# Design review: a minibinder against sorting nexin-4

The surface of sorting nexin-4 covered by this binder ran from an exposed strand, across a cluster of basic side chains, to a helix bearing hydrophobic residues. The binder, a helical miniprotein of 67 residues, met it mainly through its third helix and the preceding loop.

Target sequence: MEDCLAKKMEITVSEAEKRTGRNAMNMQETYTAYLIETRAVESQGEGQCAPVDSLWRRYSEFELLRNYLSVTYPHIVVPPLPEKRADFVWHKLSADNMDPDFVERRRIGLENFLLRVASHPVLCQDKIFYSFLTQV

Starting binder sequence: SKSRLRRVIEDLLDRAERGEIDLRREFRAAVRRMIEEGDPDVEDWDSEDINDVADSLEEVLRARRAQ

The predicted pose of the binder on its target:
């Protein structure tokens, strides 16, 4: 029986925060960062809670992860990421849709993406994925 | 009535198709102005969103020119 990461670790994407940084050309840019929280499922002793570890990742970093997984496991249908802003814009313009919370929908979709990867019998063992969840 | 974002997109595509402007540059400038003004159509956009939509608009422009 395979020992999936999802059975050992609780994973959430709990916050979204707009930030300012610098790109490779040393120019100021903005981005939305998403807080990944992880907690070991098995705690020591009765009544103790495992500590929550956290780190921030931006959407483009999730894209890099998904692209890596797709290249590394070409025989696996890697879970999709939530839609990009362009897709949402075209949908809104064509359907006159007033869905107001794109960032919240993306946060939920990113959480689902991570949970699906962590529950996949092959992908859940990938060390780059583990580093994505844990390495600042 | 049409949203401001829709009117901006349609105007910029038309002008770019006529060769009057650089689509990417003008789109980025227009959206940045809208963000500074607090326009609800773009208030939660970040730089990645702007680039993503600009890429999509350039694809549309190429399709228009191929017709």
């Amino acid at each position: 029986m395979e020992d999936c990461l999802a059975k050992k670790m609780e994973i959430t994407v709990s916050e979204a925060e707009k930030r300012t940084g610098r790109n490779a050309m040393n120019m100021q840019e903005t981005y939305t960062a998403y807080l990944i929280e992880t907690r070991a499922v098995e705690s020591q002793g009765e009544g103790q809670c495992a500590p929550v570890d956290s780190l921030w990742r931006r959407y483009s970093e999730f894209e890099l992860l998904r692209n890596y997984l797709s290249v590394t496991y070409p025989h696996i249908v890697v879970p999709p990421l939530p839609e990009k802003r362009a897709d949402f814009v075209w949908h809104k313009l064509s359907a006159d849709n007033m869905d107001p919370d794109f960032v919240e929908r993306r946060r939920i979709g990113l959480e689902n993406f991570l949970l699906r990867v962590a529950s996949h019998p092959v992908l859940c063992q990938d060390k780059i994925f583990y580093s994505f969840l844990t390495q600042v | 009535s049409k949203s401001r974002l829709r009117r901006v997109i349609e105007d910029l595509l038309d002008r770019a198709e006529r060769g009057e402007i650089d689509l990417r540059r003008e789109f980025r400038a227009a959206v940045r102005r809208m963000i500074e003004e607090g326009d609800p159509d773009v208030e939660d956009w970040d730089s990645e969103d702007i680039n993503d939509v600009a890429d999509s608009l350039e694809e549309v422009l190429r399709a228009r020119r191929a017709q």

Nothing was measured in a laboratory: every structure and outcome here was a computed prediction. Each variant was made from the baseline, the best design up to that point, and compared with it.

## 1. Ser47 to Asp and Asp49 to Gly

Both replacements lay near the start of the binder's third helix. Ser47 had touched target Glu29 and hydrogen-bonded with Thr30, while Asp49 had formed a salt bridge with target Arg85. The double change seemed to help predicted binding and became the baseline.

Asp47 kept the serine's hydrogen bonds and also rested against target Thr30, whereas Gly49 hardly reached Arg85. Between them, binder Glu48 lost its hydrogen bond to target Ser60 but gained a backbone hydrogen bond with Thr30 and a salt bridge with Arg106. That rearrangement may have outweighed the lost bridge, though neither replacement could be credited alone.

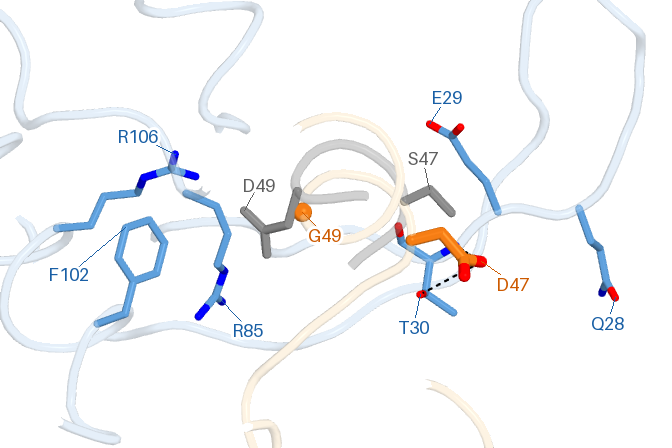
Ser47 to Asp and Asp49 to Gly, with old side chains gray, new ones orange, and target residues including Thr30, Arg85 and Arg106 blue. In every panel, a dashed line is a polar contact in that particular model; a bond that most other predictions lack is treated as absent in the text.

## 2. Asp47 to Val

Binder Asp47 had lain against Glu29 and Thr30 of the target strand, hydrogen-bonding with the threonine's backbone and side chain. There was reason to expect that valine made binding far weaker, and the baseline stayed.

The variant could not be placed reliably on the target. Valine's side chain cannot hydrogen-bond and is poorly suited to capping the start of a helix, either of which may have mattered.

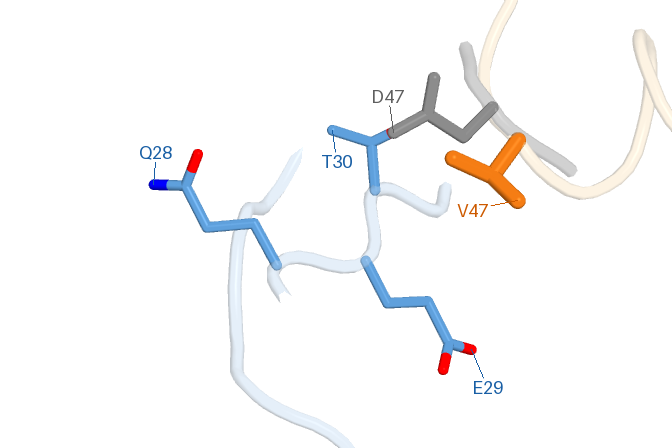
Asp47 to Val beside target Gln28, Glu29 and Thr30.

## 3. Trp45 to His

Trp45, in the binder loop before the third helix, had rested against target Arg85 and Val89, with its backbone hydrogen-bonded to Lys18. Computed against the baseline, histidine was negative for binding and was not kept.

His45 retained only the Arg85 contact. Binder Asp44 lost its salt bridge to that arginine and Asp52 lost contacts with target Lys84 and Arg85, although binder Asp41 gained a backbone hydrogen bond to target Lys92. The smaller ring probably filled the space too poorly to hold its neighbors in place.

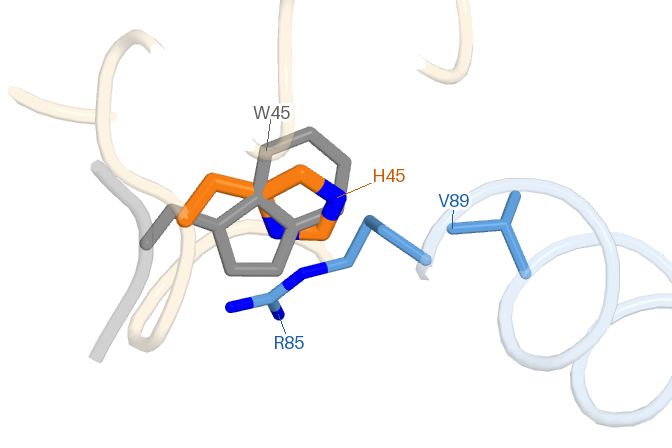
Trp45 to His beside target Arg85 and Val89.

## 4. Leu5 to Val

Leu5, in the binder's first helix, had only grazed target Val89 and Met98. In the valine variant, the predicted bond with the target was stronger than in the baseline, and the replacement was carried forward.

Val5 settled against target Met98, and binder Asp44 gained a hydrogen bond to the backbone of target Phe102. The shorter side chain may have allowed a closer approach.

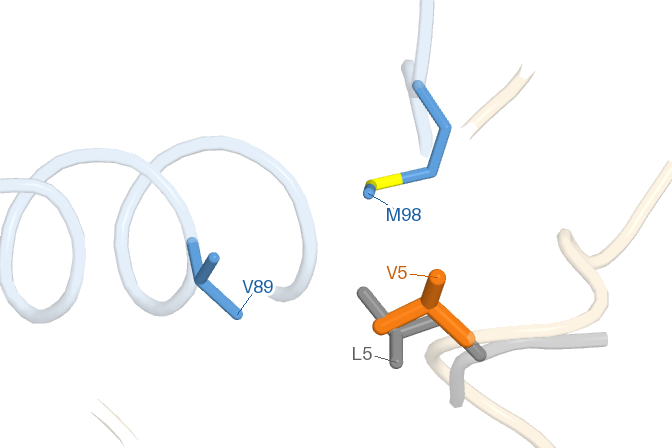
Leu5 to Val near target Val89 and Met98.

## 5. Glu48 to Tyr and Val53 to Gln

In the binder's third helix, Glu48 had formed salt bridges with target Arg58 and Arg106, touched Tyr31 and paired with the Thr30 backbone. Binder Val53 had sat against target Arg85, Ala86 and Val89. The change seemed to hurt predicted binding badly and was dropped.

No dependable bound arrangement emerged. Removing a charge between arginines and putting a polar amide into a hydrophobic contact were both plausible causes.

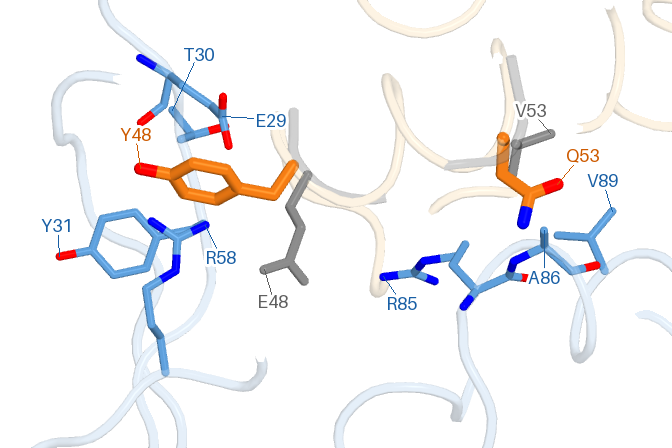
Glu48 to Tyr and Val53 to Gln, overlaid on the earlier pose, with target Tyr31, Arg58, Arg85, Ala86 and Val89.

## 6. Ala63 to Glu

Ala63, late in the binder's third helix, had made no consistent contact with the target. There was reason to expect that glutamate left binding about as strong as before, and alanine was retained.

Glu63 found no steady partner either, probably because the position lay outside the interface.

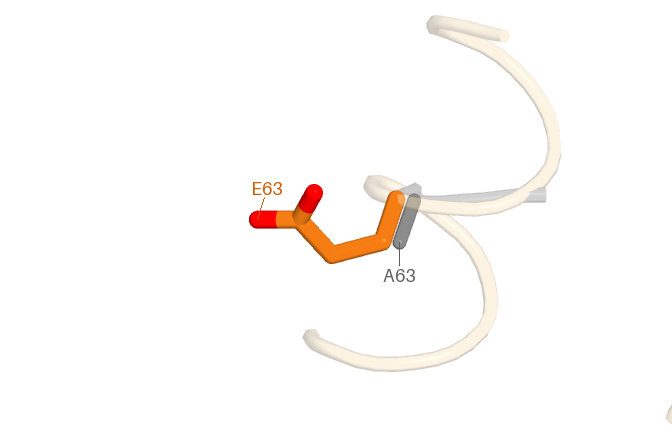
Ala63 to Glu, with no target residue close enough to draw.

## 7. Trp45 to Tyr

The binder's loop residue Trp45 had spanned target Arg85 and Val89. Computed against the baseline, tyrosine was strongly negative for binding, so tryptophan stayed.

The prediction gave no trustworthy placement. Together with the histidine result, this suggested that an aromatic ring alone was insufficient and that the site favored the breadth and shape of the indole.

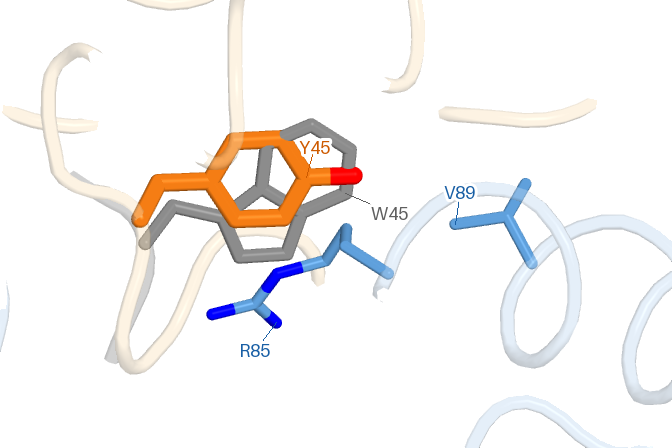
Trp45 to Tyr, overlaid on the earlier pose, beside target Arg85 and Val89.

## 8. Asp47 to Asn

Binder Asp47 had contacted target Glu29 and was hydrogen-bonded with Thr30. In the asparagine variant, the modelled bond with the target was far weaker than in the baseline, and it was set aside.

Asn47 made the same local contacts, so these did not explain the drop. Elsewhere, binder Glu48 lost its salt bridge with target Arg58, and binder Asp44 its hydrogen bond to target Phe102. Since asparagine resembles aspartate in shape, negative charge may have mattered near this basic surface, a reading that also fitted valine.

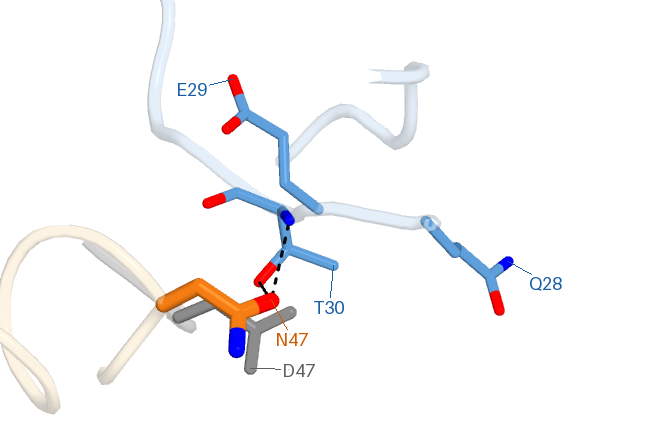
Asp47 to Asn beside target Gln28, Glu29 and Thr30.

## 9. Asp52 to Glu

Asp52, in the binder's third helix, had touched target Lys84 and Ala86 and hydrogen-bonded to the backbone of Arg85 and Ala86. The change to glutamate seemed to hurt predicted binding and was not adopted.

Glu52 still reached target Lys84 and the Arg85 backbone but lost Ala86. With the charge unchanged, the extra methylene probably pushed the carboxylate out of register with the backbone amides at the start of the target helix.

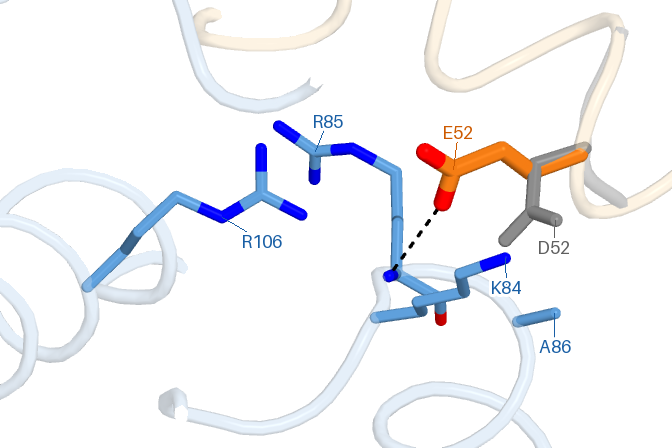
Asp52 to Glu with target Lys84, Arg85, Ala86 and Arg106.

## 10. Ser56 to Ile

Ser56, a turn farther along the binder helix, had hydrogen-bonded to target Trp90. There was reason to expect that isoleucine made binding much weaker, and serine remained.

Ile56 traded the hydrogen bond for nonpolar contact with target Ala86 and Trp90. Binder Asp52 also lost its packing against target Lys84 and its hydrogen bonds to Arg85 and Ala86. The added bulk may have levered that aspartate from its site.

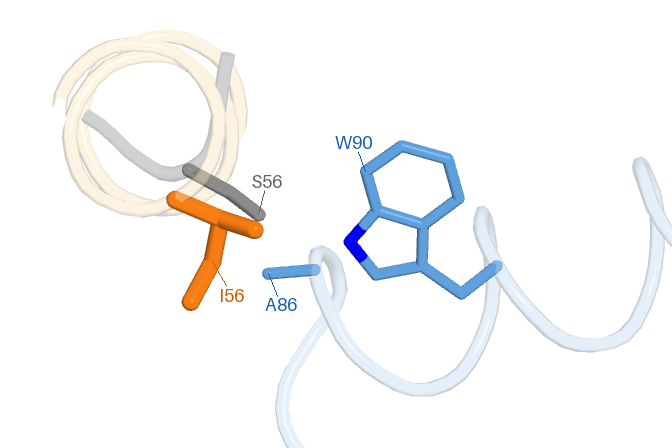
Ser56 to Ile beside target Ala86 and Trp90.

## 11. Ser3 to Trp and Asp44 to Lys

Ser3, in the binder's first helix, had touched target Met98. The binder's loop residue Asp44 had held target Arg85 through a salt bridge and a backbone hydrogen bond, and had bonded to the backbone of Phe102 and Val103. Computed against the baseline, the pair was strongly negative for binding and was discarded.

The binder's position became uncertain. Lysine could have been repelled by target Arg85 and could not accept the aspartate's hydrogen bonds, but the bulky tryptophan may also have contributed.

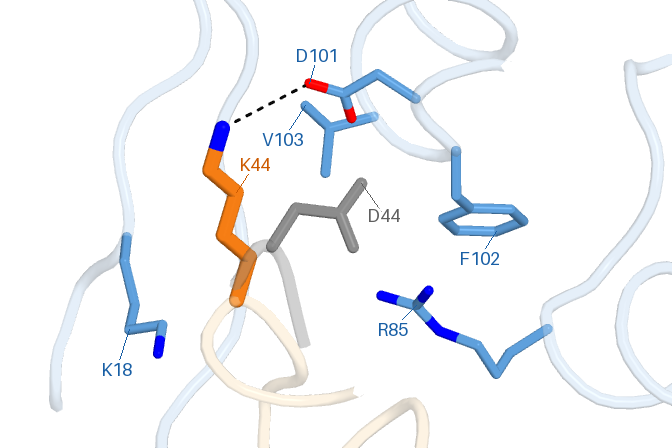
Asp44 to Lys among target Lys18, Arg85, Asp101, Phe102 and Val103.

## 12. Lys2 to Tyr

Lys2, just before the binder's first helix, had only brushed target Asp96. In the tyrosine variant, the predicted bond with the target was stronger, and this design became the baseline.

Tyr2 lay against target Val89, Lys92 and Leu93, and covering this largely nonpolar helix face probably supplied the gain. It came despite binder Asp44 losing its bond to target Phe102 and nearing the like-charged Asp101, and binder Asp52 losing its packing against target Ala86.

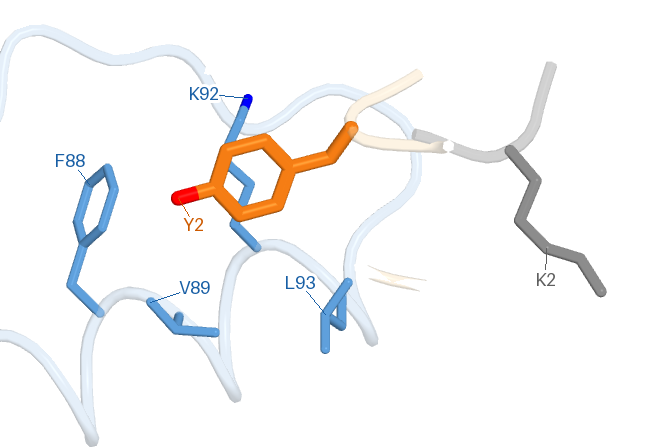
Lys2 to Tyr, with the old binder overlaid on the new pose, beside target Phe88, Val89, Lys92 and Leu93.

## 13. Arg6 to Gln and Val53 to Phe

Arg6, in the binder's first helix, had leaned on target Leu93 and hydrogen-bonded to its backbone. Binder Val53 had fitted against target Arg85 and Ala86. The change seemed to hurt predicted binding severely, leaving the baseline in place.

Gln6 scarcely reached target Leu93. Phe53 contacted target Ala86, Val89 and Trp90 but not Arg85, and binder Tyr2 lost Val89. Crowding by the ring, loss of the arginine's grip, or both may have been responsible.

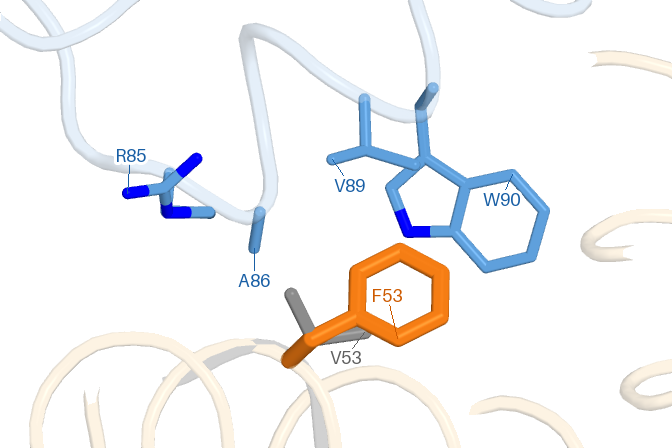
Val53 to Phe with target Arg85, Ala86, Val89 and Trp90.

## 14. Gly49 to Asp and Val53 to Leu

Binder Gly49 had made only glancing contact with target Arg85, while Val53 had met Arg85 and Ala86. There was reason to expect that the pair made binding far weaker, and neither replacement was kept.

Asp49 restored the original salt bridge with target Arg85, and Leu53 shifted from Arg85 toward Val89. Binder Glu48 regained target Ser60 but lost its bonds with Thr30 and Arg106, and binder Asp52 lost its packing against target Lys84. This reversal of the first variant's rearrangement suggested that position 49 influenced Glu48, though the larger leucine could also have caused the decline.

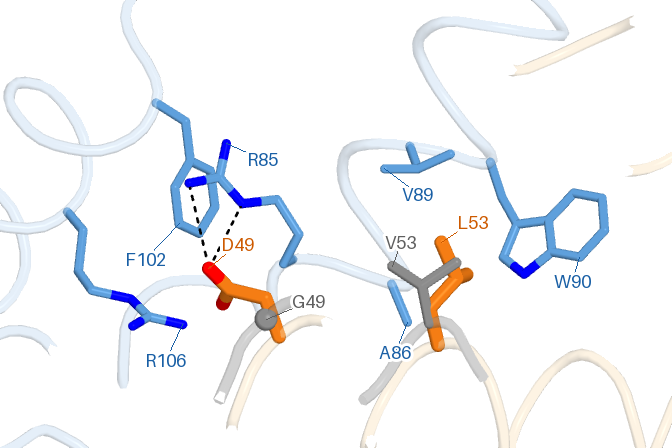
Gly49 to Asp and Val53 to Leu with target residues including Arg85, Ala86, Val89 and Arg106.

## 15. Val53 to Asn

Binder Val53, which had nestled against target Arg85 and Ala86, was replaced alone. Computed against the baseline, asparagine was strongly negative for binding, and valine stayed.

No reliable complex was predicted. Asparagine is close to valine in size, so burying a polar amide was the likely cost.

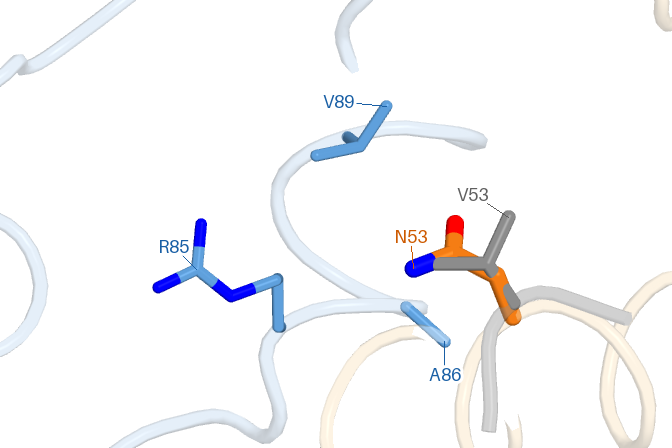
Val53 to Asn near target Arg85, Ala86 and Val89.

## 16. Arg6 to Pro and Asp44 to Ala

Binder Arg6 had held target Leu93, while binder Asp44 had bonded with target Arg85 and Val103, close to Asp101. In this variant, the modelled bond with the target was far weaker than in the baseline, which was retained.

Pro6 touched target Leu93 without the hydrogen bond, and Ala44 only skimmed Lys18 and Arg85. Binder Tyr2 lost its whole patch, while binder Glu48 and Asp52 gained contact with target Tyr31 and Ala86, respectively. Proline may have distorted the first helix while alanine released the loop, but their effects could not be separated.

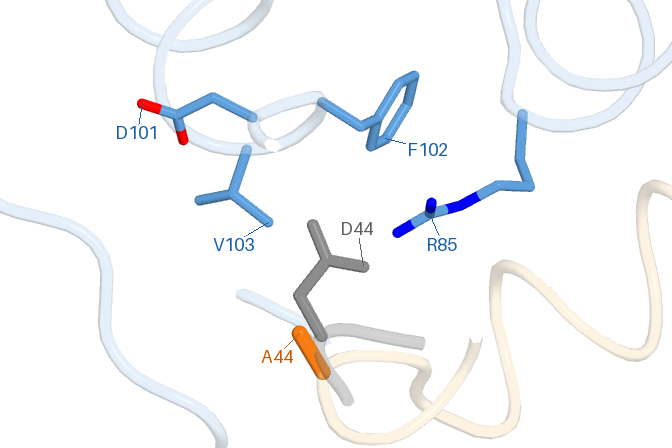
Asp44 to Ala with target Arg85, Asp101, Phe102 and Val103.

## The best design and what the target favored

Variant 12 was the best overall, carrying Lys2 to Tyr, Leu5 to Val, Ser47 to Asp and Asp49 to Gly. Its predicted binding was far better than that of the starting design, and its interface was modelled with confidence.

Final binder sequence: SYSRVRRVIEDLLDRAERGEIDLRREFRAAVRRMIEEGDPDVEDWDDEGINDVADSLEEVLRARRAQ

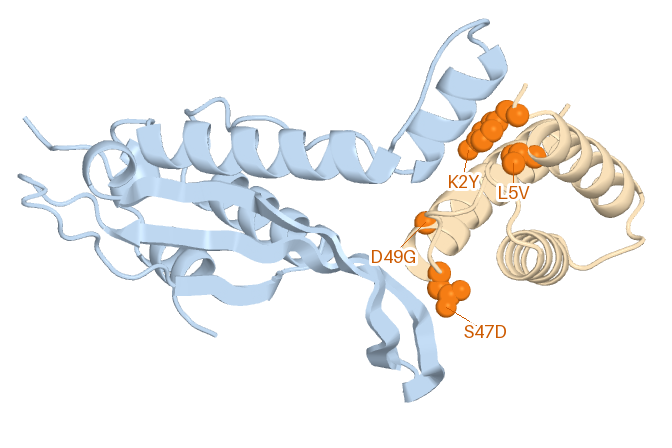
The final complex, with the target pale blue, the binder pale orange and side chains that differ from the start as orange spheres.

The predictions favored precisely placed acidic residues in the binder's loop and third helix. Asp47 met the target strand at Thr30, Glu48 bridged target Arg58 and Arg106, and Asp52 reached the backbone of target Arg85 and Ala86. Single replacements supported aspartate specifically at 47 and 52. The case for Glu48, Gly49 and Asp44, a partner of target Arg85, rested on paired replacements.

Against the target helix, the predictions favored a binder with tryptophan at 45, tyrosine at 2, compact valines at 5 and 53, and a small hydrogen-bonding serine at 56. Binder Arg6, also changed only in pairs, held target Leu93. Binder Asp46 contacted the target strand and Leu57 and Val60 covered target Trp90, but these went untested.

The predictions disfavored neutral residues at binder position 47, smaller rings at 45, a longer acid at 52, a polar amide at 53 and hydrophobic bulk at 56. Larger residues at 53 also fared poorly, though always alongside another replacement. A new salt bridge or nonpolar contact did not ensure better predicted binding when neighboring hydrogen bonds were lost with it.